# Substitutions in a minibinder against restriction endonuclease subunit R

The target was restriction endonuclease subunit R from a Saprospirales bacterium, possibly a single domain of it.

Target sequence: MIDINLHEFRSQLKVRSKGNTKFIWDPLRKKYLVPQPEELVRQLLILYLTQKLDYPISRIQVEKSLKVFGQSKRYDIIVYDQDIKPYLLIECKSHKETINQSVLDQASRYNITLNAPYLLVTNGVQTYCCAIDKGNKKAKFLREVPNYND

Starting binder: MKSLDEELEELKLLFKMRKALRKLNKKLIKRIDKAEKKGGEASAELWAEQIRTMSKHEEKMLKKVKQ

This is the structural model for those sequences.
Amino acid sequence: MIDINLHEFRSQLKVRSKGNTKFIWDPLRKKYLVPQPEELVRQLLILYLTQKLDYPISRIQVEKSLKVFGQSKRYDIIVYDQDIKPYLLIECKSHKETINQSVLDQASRYNITLNAPYLLVTNGVQTYCCAIDKGNKKAKFLREVPNYND
Amino acid sequence: MKSLDEELEELKLLFKMRKALRKLNKKLIKRIDKAEKKGGEASAELWAEQIRTMSKHEEKMLKKVKQ
Repeated sequence: MIDINLHEFRSQLKVRSKGNTKFIWDPLRKKYLVPQPEELVRQLLILYLTQKLDYPISRIQVEKSLKVFGQSKRYDIIVYDQDIKPYLLIECKSHKETINQSVLDQASRYNITLNAPYLLVTNGVQTYCCAIDKGNKKAKFLREVPNYND
Repeated sequence: MKSLDEELEELKLLFKMRKALRKLNKKLIKRIDKAEKKGGEASAELWAEQIRTMSKHEEKMLKKVKQ
């Protein structure tokens, strides 16, 4: 697995309090939300990508629904390259869930039509990233998350 | 439903508790690197072992955090 401490990006969260409830700013959906555990992991990962790896936030889409083989599929995060083609497909889980092979297999099935060259799965504690051969025929696990194209 | 601070503290605790997992992960990665120089098939089996091993230890950590 790739050794990433997503918790260390907590200081970059924009937090607002209303009564006893804390909200965090979602820069992609441009609103404050009360984060469920999976959403918290998602927002921390976005900070890691944008602030440590210099991913342009304008190329990141969250909770995108697309038609795949006539069916509506909901993707967690899609990062697009400079040519607006899928670059990195990401699946975030709650830190209360383990990452196992079935999670990786599901992410790979979602990528069949998108054909992103990279997949990432994380629960905020464990992170795996793969380079994907065209058509999901072969996956190679990486030692680090790829830098953004260019 | 837990608060933002409680969820962040759980993440911090889980990350701290995986210290032994970091050492094991480094050991498995070294084995994978050696196998990749010899051929990709052995590397695939070692990656599957890594995932199983990390998931097993994380399940134990999650039980401790929930208590």

Every structure here was computed, and every verdict on binding was a prediction drawn from the modelled interface rather than a measurement.

## 1. E10D and N25G

When E10D and N25G were introduced into the starting design, predicted binding weakened. In the binder's first helix, E10 had hydrogen-bonded to target H95 and formed a salt bridge with target K96, whereas the shorter aspartate only grazed H95. Glycine also gave up N25's hydrogen bond to the backbone of target M1. Either loss could have mattered, and the starting design remained the current lead.

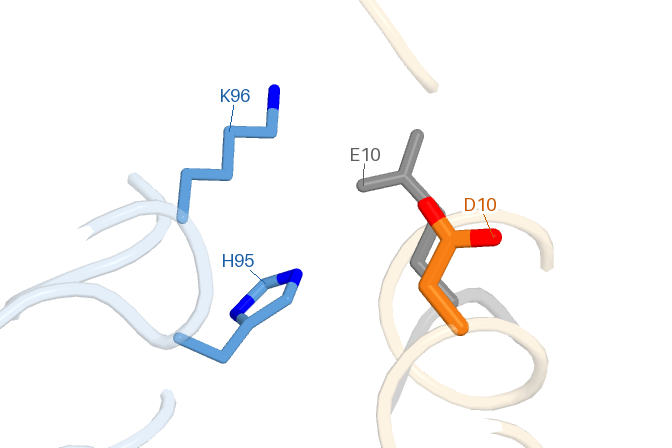
E10D beside target H95 and K96, with the old side chain gray, the new one orange and target residues blue. Dashes in these pictures mark polar contacts in a single prediction; the text follows the consensus of the predictions, so the two can differ.

## 2. L8S and I32E

Carrying L8S and I32E, the binder was predicted to attach much less firmly. L8, in the first helix, had rested against target H7, R10 and L40, but serine kept only the R10 packing and a backbone hydrogen bond to H7. The lost hydrophobic contact probably outweighed the new salt bridge from binder E32 to target R143.

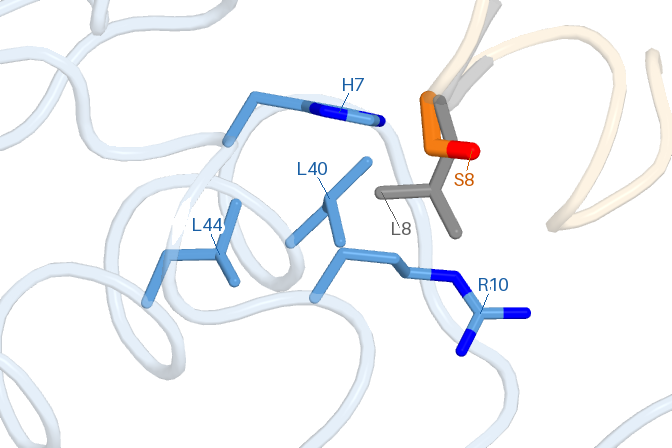
L8S among target H7, R10, L40 and L44.

## 3. L14M and I51K

Predicted binding, given L14M and I51K, dropped sharply. Binder L14 had touched target H95 and V125, while I51, in the second helix, had nestled among target N100, L104, Y128 and F141. The mutant could not be placed reliably, so its contacts were unknown. Putting a charge into that largely nonpolar patch was a plausible cause.

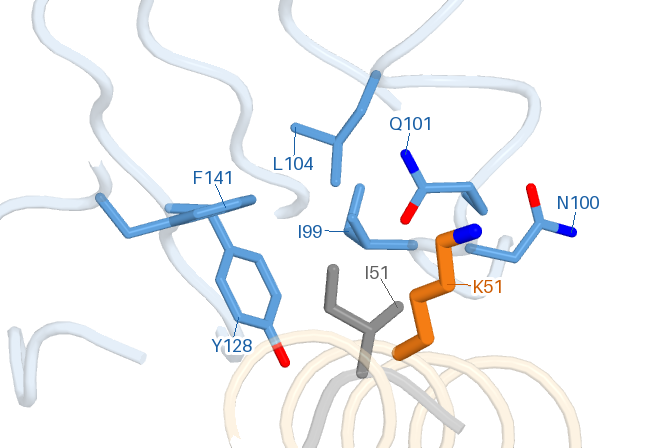
I51K laid onto the earlier design's pose, near target N100, L104, Y128 and F141.

## 4. E10R and R22Y

I'd call E10R with R22Y a predicted loser for binding. Arginine at binder position 10 brought a positive charge close to target K96, replacing an attraction with a likely repulsion. Further along the first helix, tyrosine surrendered R22's salt bridge to target D3 and found no lasting partner.

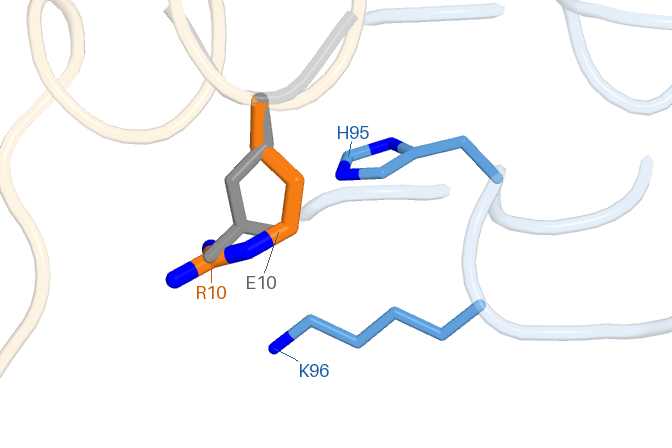
E10R beside target H95 and K96.

## 5. K2E and F15Y

After K2E and F15Y, the binder was expected to bind about as before. Near its N-terminus, E2 turned a like-charge encounter with target K96 into a salt bridge. Binder Y15 kept the packing against target N5 and added a hydrogen bond to target D3. These attractive contacts did not explain the flat result, and neither substitution was kept.

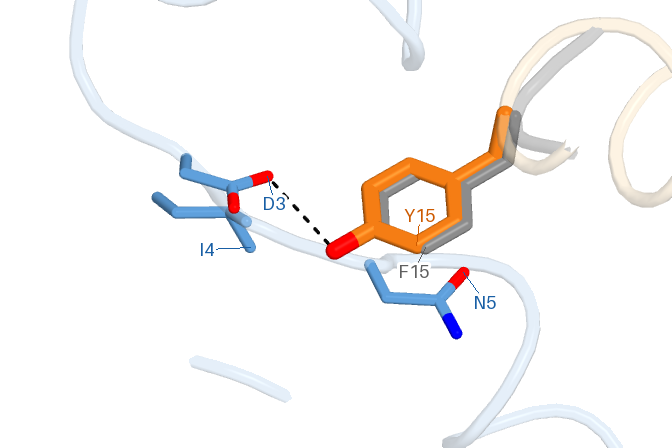
F15Y next to target D3, I4 and N5.

## 6. Q50M and L62I

When Q50M and L62I entered the second helix, predicted binding improved greatly. Methionine traded Q50's hydrogen bond to the backbone of target M1 for packing against target Y128, an aromatic ring well suited to it. Isoleucine kept L62's contact with target K96 and also reached E97. Better packing probably helped, though neither substitution could be credited alone. This mutant became the current lead.

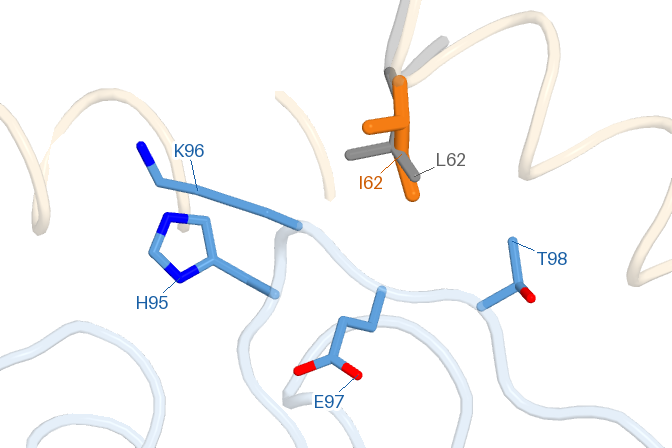
L62I along target H95, K96, E97 and T98.

## 7. S55N and I62L

Carrying S55N and I62L, the binder was modelled as attaching less firmly than the current lead. In the second helix, asparagine exchanged S55's hydrogen bond to target T98 for bonds to target Q126 and the I99 backbone. The restored leucine made no persistent contact, which suggested that isoleucine fitted the target's K96–E97 stretch better.

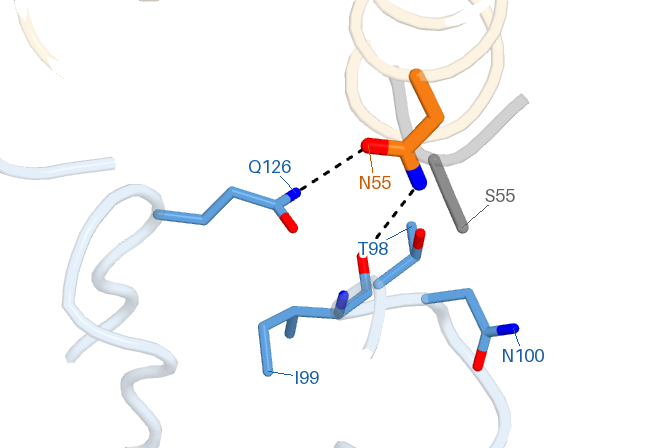
S55N among target T98, I99, N100 and Q126.

## 8. L4A and I51M

Computed binding, given L4A and I51M, fell steeply. At the start of the first helix, L4 had touched target V15, K22, I24, P35 and L40, and alanine reached only P35. Methionine retained I51's partners. Emptying the hydrophobic site around binder position 4 seemed the likelier cause, although methionine might also have fitted less snugly.

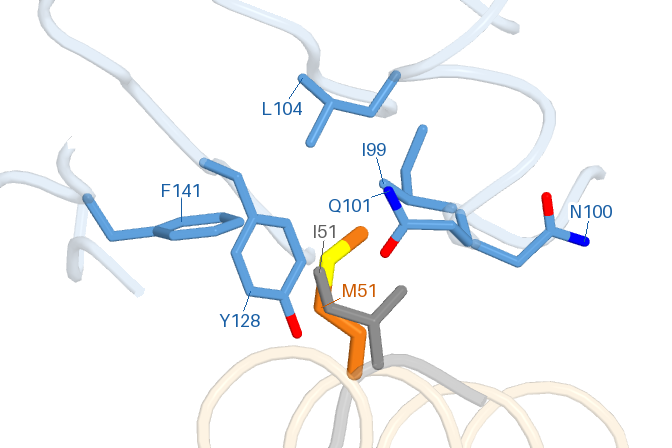
I51M among target N100, L104, Y128 and F141.

## 9. L8Y and E10Q

I'd call L8Y with E10Q a heavy loser in predicted binding. Binder Y8 hydrogen-bonded to target H7 but lost leucine's contact with target L40. Binder Q10 hydrogen-bonded to target H95 but, being neutral, lacked the salt bridge to K96. The new hydrogen bonds apparently made poor replacements.

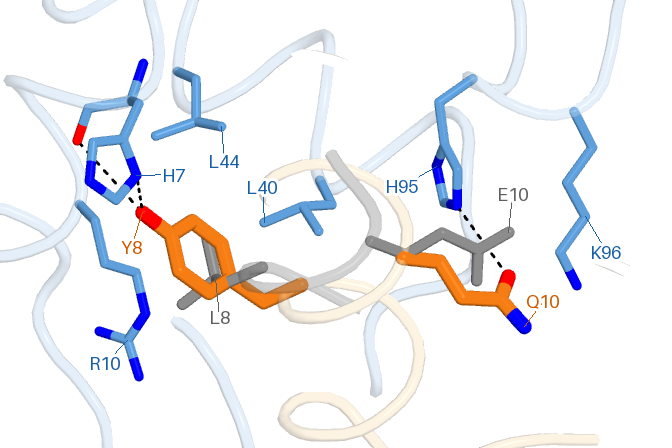
L8Y and E10Q with target H7, R10, L40, H95 and K96.

## 10. K12H and L14V

After K12H and L14V, the binder was expected to bind far more loosely. Histidine preserved K12's packing against target H7 and added a hydrogen bond. Valine, shorter than leucine, still met target V125 but no longer H95, and binder E7 lost its hold on H95 too. A slacker grip around that histidine may have explained the decline.

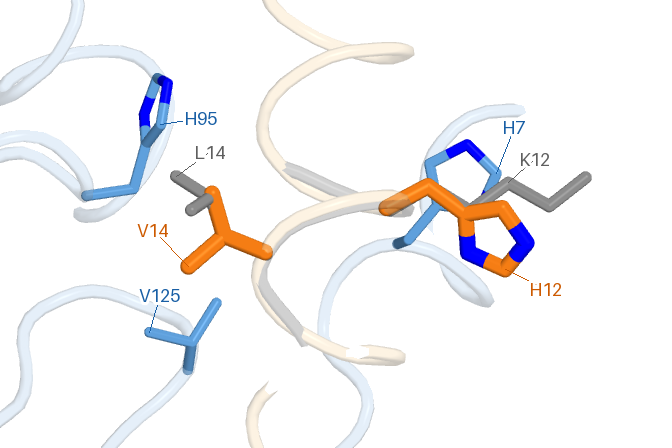
L14V and K12H with target H7, H95 and V125.

## 11. M50E and I62M

When M50E and I62M were introduced into the current lead, predicted binding weakened greatly. Binder E50 still lay against target Y128 and now hydrogen-bonded to it, while binder M62 added target T98 to its neighbours. These contacts did not account for the result. Partly burying a carboxylate may have been costly, as may losses elsewhere, including binder L4's contact with target P35.

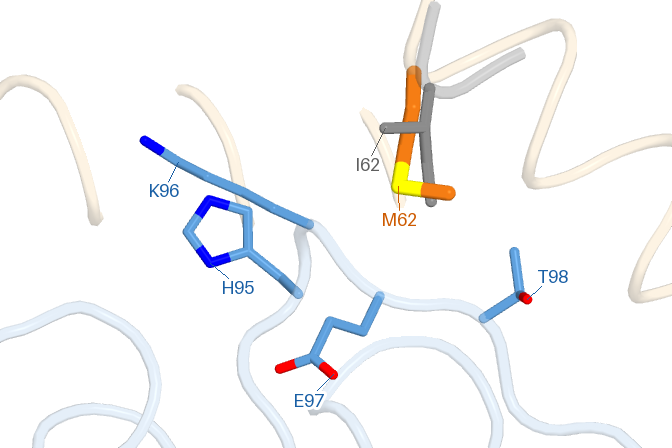
I62M along target H95, K96, E97 and T98.

## 12. E10Q and I51L

Carrying E10Q and I51L, the binder was predicted to hold much less firmly. Glutamine again lacked the salt bridge, this time merely brushing target H95 and K96. Leucine kept target L104 and Y128 but lost N100 and F141. Since leucine and isoleucine differ only in branching, shape appeared to matter at binder position 51, though E10Q may have shared the blame.

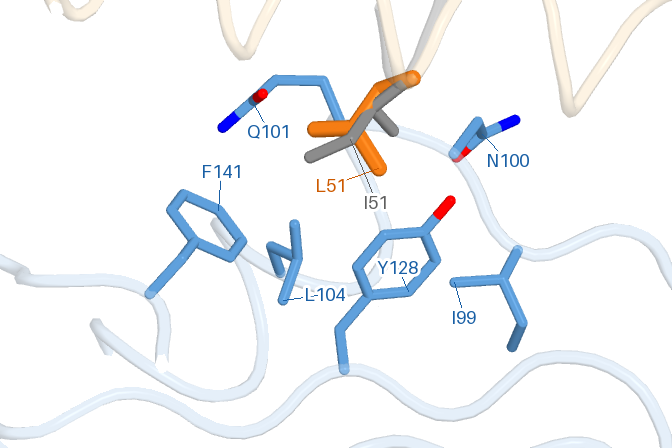
I51L among target N100, L104, Y128 and F141.

## 13. M50H and E58Q

Modelled binding, given M50H and E58Q, stayed about level. Binder H50 both packed against and hydrogen-bonded to target M1 and Y128. Further along the second helix, glutamine lost E58's hydrogen bond to target N123 but gained contact with V125 and Q126. Gains and losses may have cancelled, and the current lead was retained.

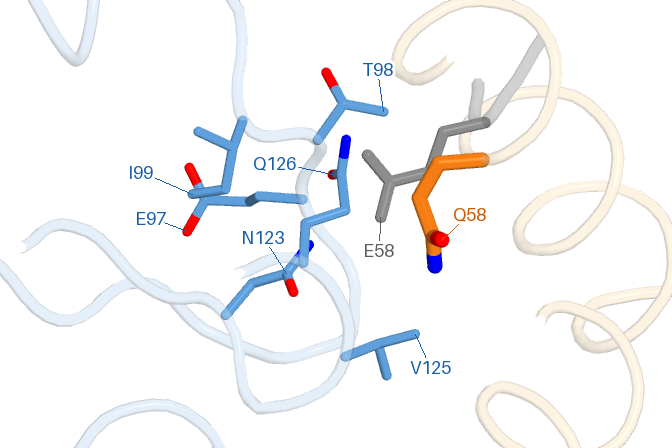
E58Q near target T98, N123, V125 and Q126.

## 14. S55A and K66V

I'd call S55A with K66V a predicted winner for binding. Alanine dropped S55's hydrogen bond to target T98 while staying against N100. In the binder's C-terminal tail, valine settled against target K96, which K66 had scarcely reached. Alanine's preference for helices, the added packing or the removal of a positive charge near K96 could each have helped. This mutant became the current lead.

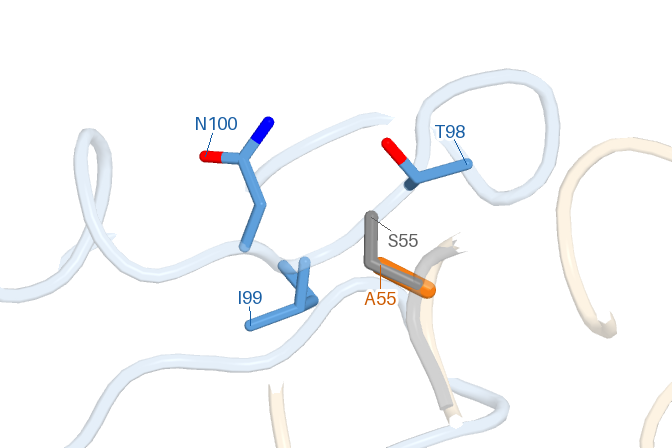
S55A beside target T98, I99 and N100.

## 15. I29L and E58T

After I29L and E58T, the binder was expected to bind much like the current lead. In the first helix, residue 29 switched from target M1 to R143. Threonine lost E58's hydrogen bonds to target N123 and the I99 backbone, yet lay against T98 and Q126. As with E58Q, the glutamate seemed replaceable, but neither substitution was carried forward.

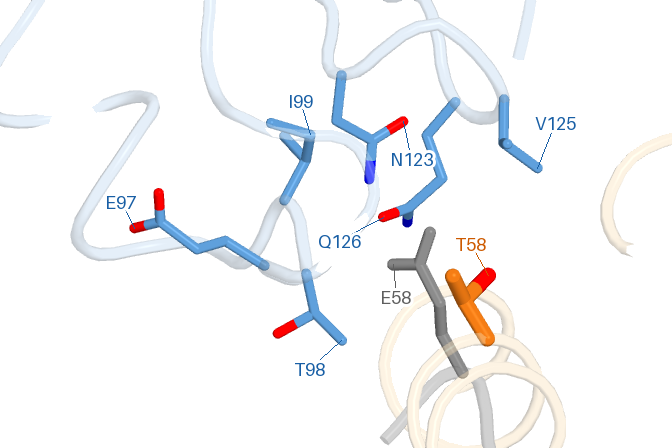
E58T near target T98, I99, N123 and Q126.

## 16. L11F and I62K

When L11F and I62K were introduced, predicted binding weakened severely. In the first helix, phenylalanine kept L11's contacts with target H95 and G124 and added H7, V41 and L44. Lysine replaced I62's packing with hydrogen bonds to the target backbone at H95, K96 and E97. The lost nonpolar fit may have been responsible, or the larger ring may have crowded its site.

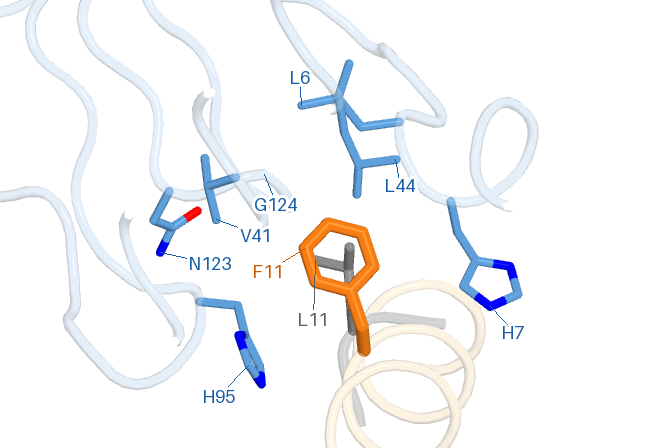
L11F among target H7, V41, L44, H95 and G124.

## 17. L8Y and A55I

Carrying L8Y and A55I, the binder was predicted to attach far less firmly. Tyrosine kept target R10 and L40 but exchanged H7 for L13. Isoleucine reached target Y128 as well as N100, while nearby binder I51 lost its own contact with N100. Extra bulk at either position may have disturbed the fit, in keeping with the earlier mutants containing L8Y or S55N.

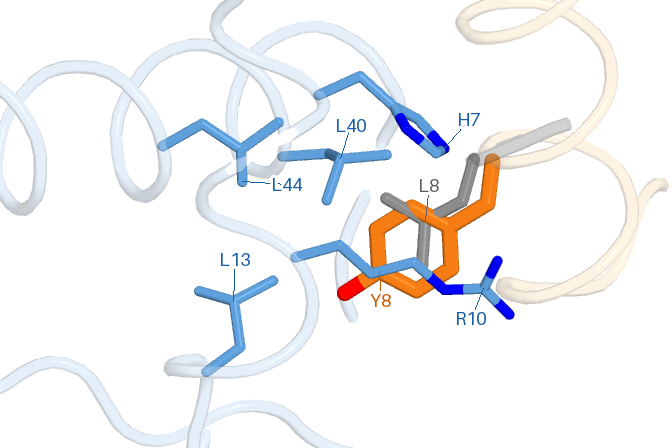
L8Y among target H7, R10, L13, L40 and L44.

## The final design and what the predictions favored

The best design was mutant 14, which carried Q50M, S55A, L62I and K66V. It was predicted to bind far better than the start, with a confidently modelled interface.

Final binder: MKSLDEELEELKLLFKMRKALRKLNKKLIKRIDKAEKKGGEASAELWAEMIRTMAKHEEKMIKKVVQ

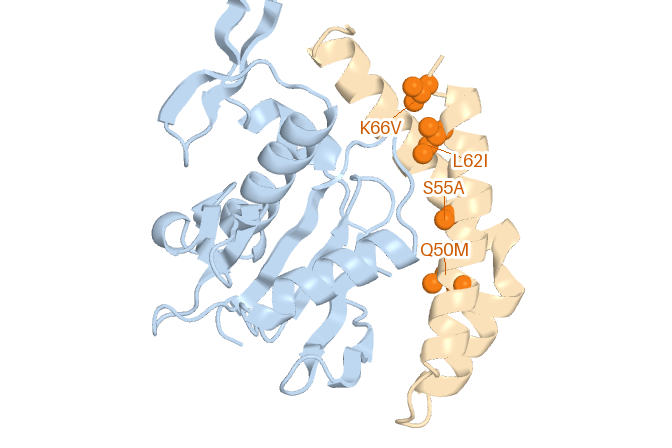
The whole final complex, with the target pale blue, the binder pale orange and side chains that differ from the start as orange spheres.

Because substitutions came in pairs, preferences at single positions remained inferences. On the binder's first helix, the predictions favored leucines: L4 against target V15, I24 and L40, L8 against target H7, R10 and L40, and L11 and L14 around target H95. They also favored glutamate at binder position 10, facing target H95 and K96, and arginine at 22, facing target D3.

On the second helix, they favored isoleucine at 51, against target L104, Y128 and F141, and at 62, along the target's K96–T98 loop. A small residue suited binder position 55, and valine suited 66 in the tail. Position 50 accepted methionine or histidine, and 58 tolerated glutamine or threonine.

The predictions argued against shrinking the leucines, placing aromatic rings at binder positions 8 or 11, enlarging 55, or putting charges at 50, 51 or 62. Extra hydrogen bonds were an unreliable guide, and both gains in predicted binding came with modestly sized nonpolar side chains.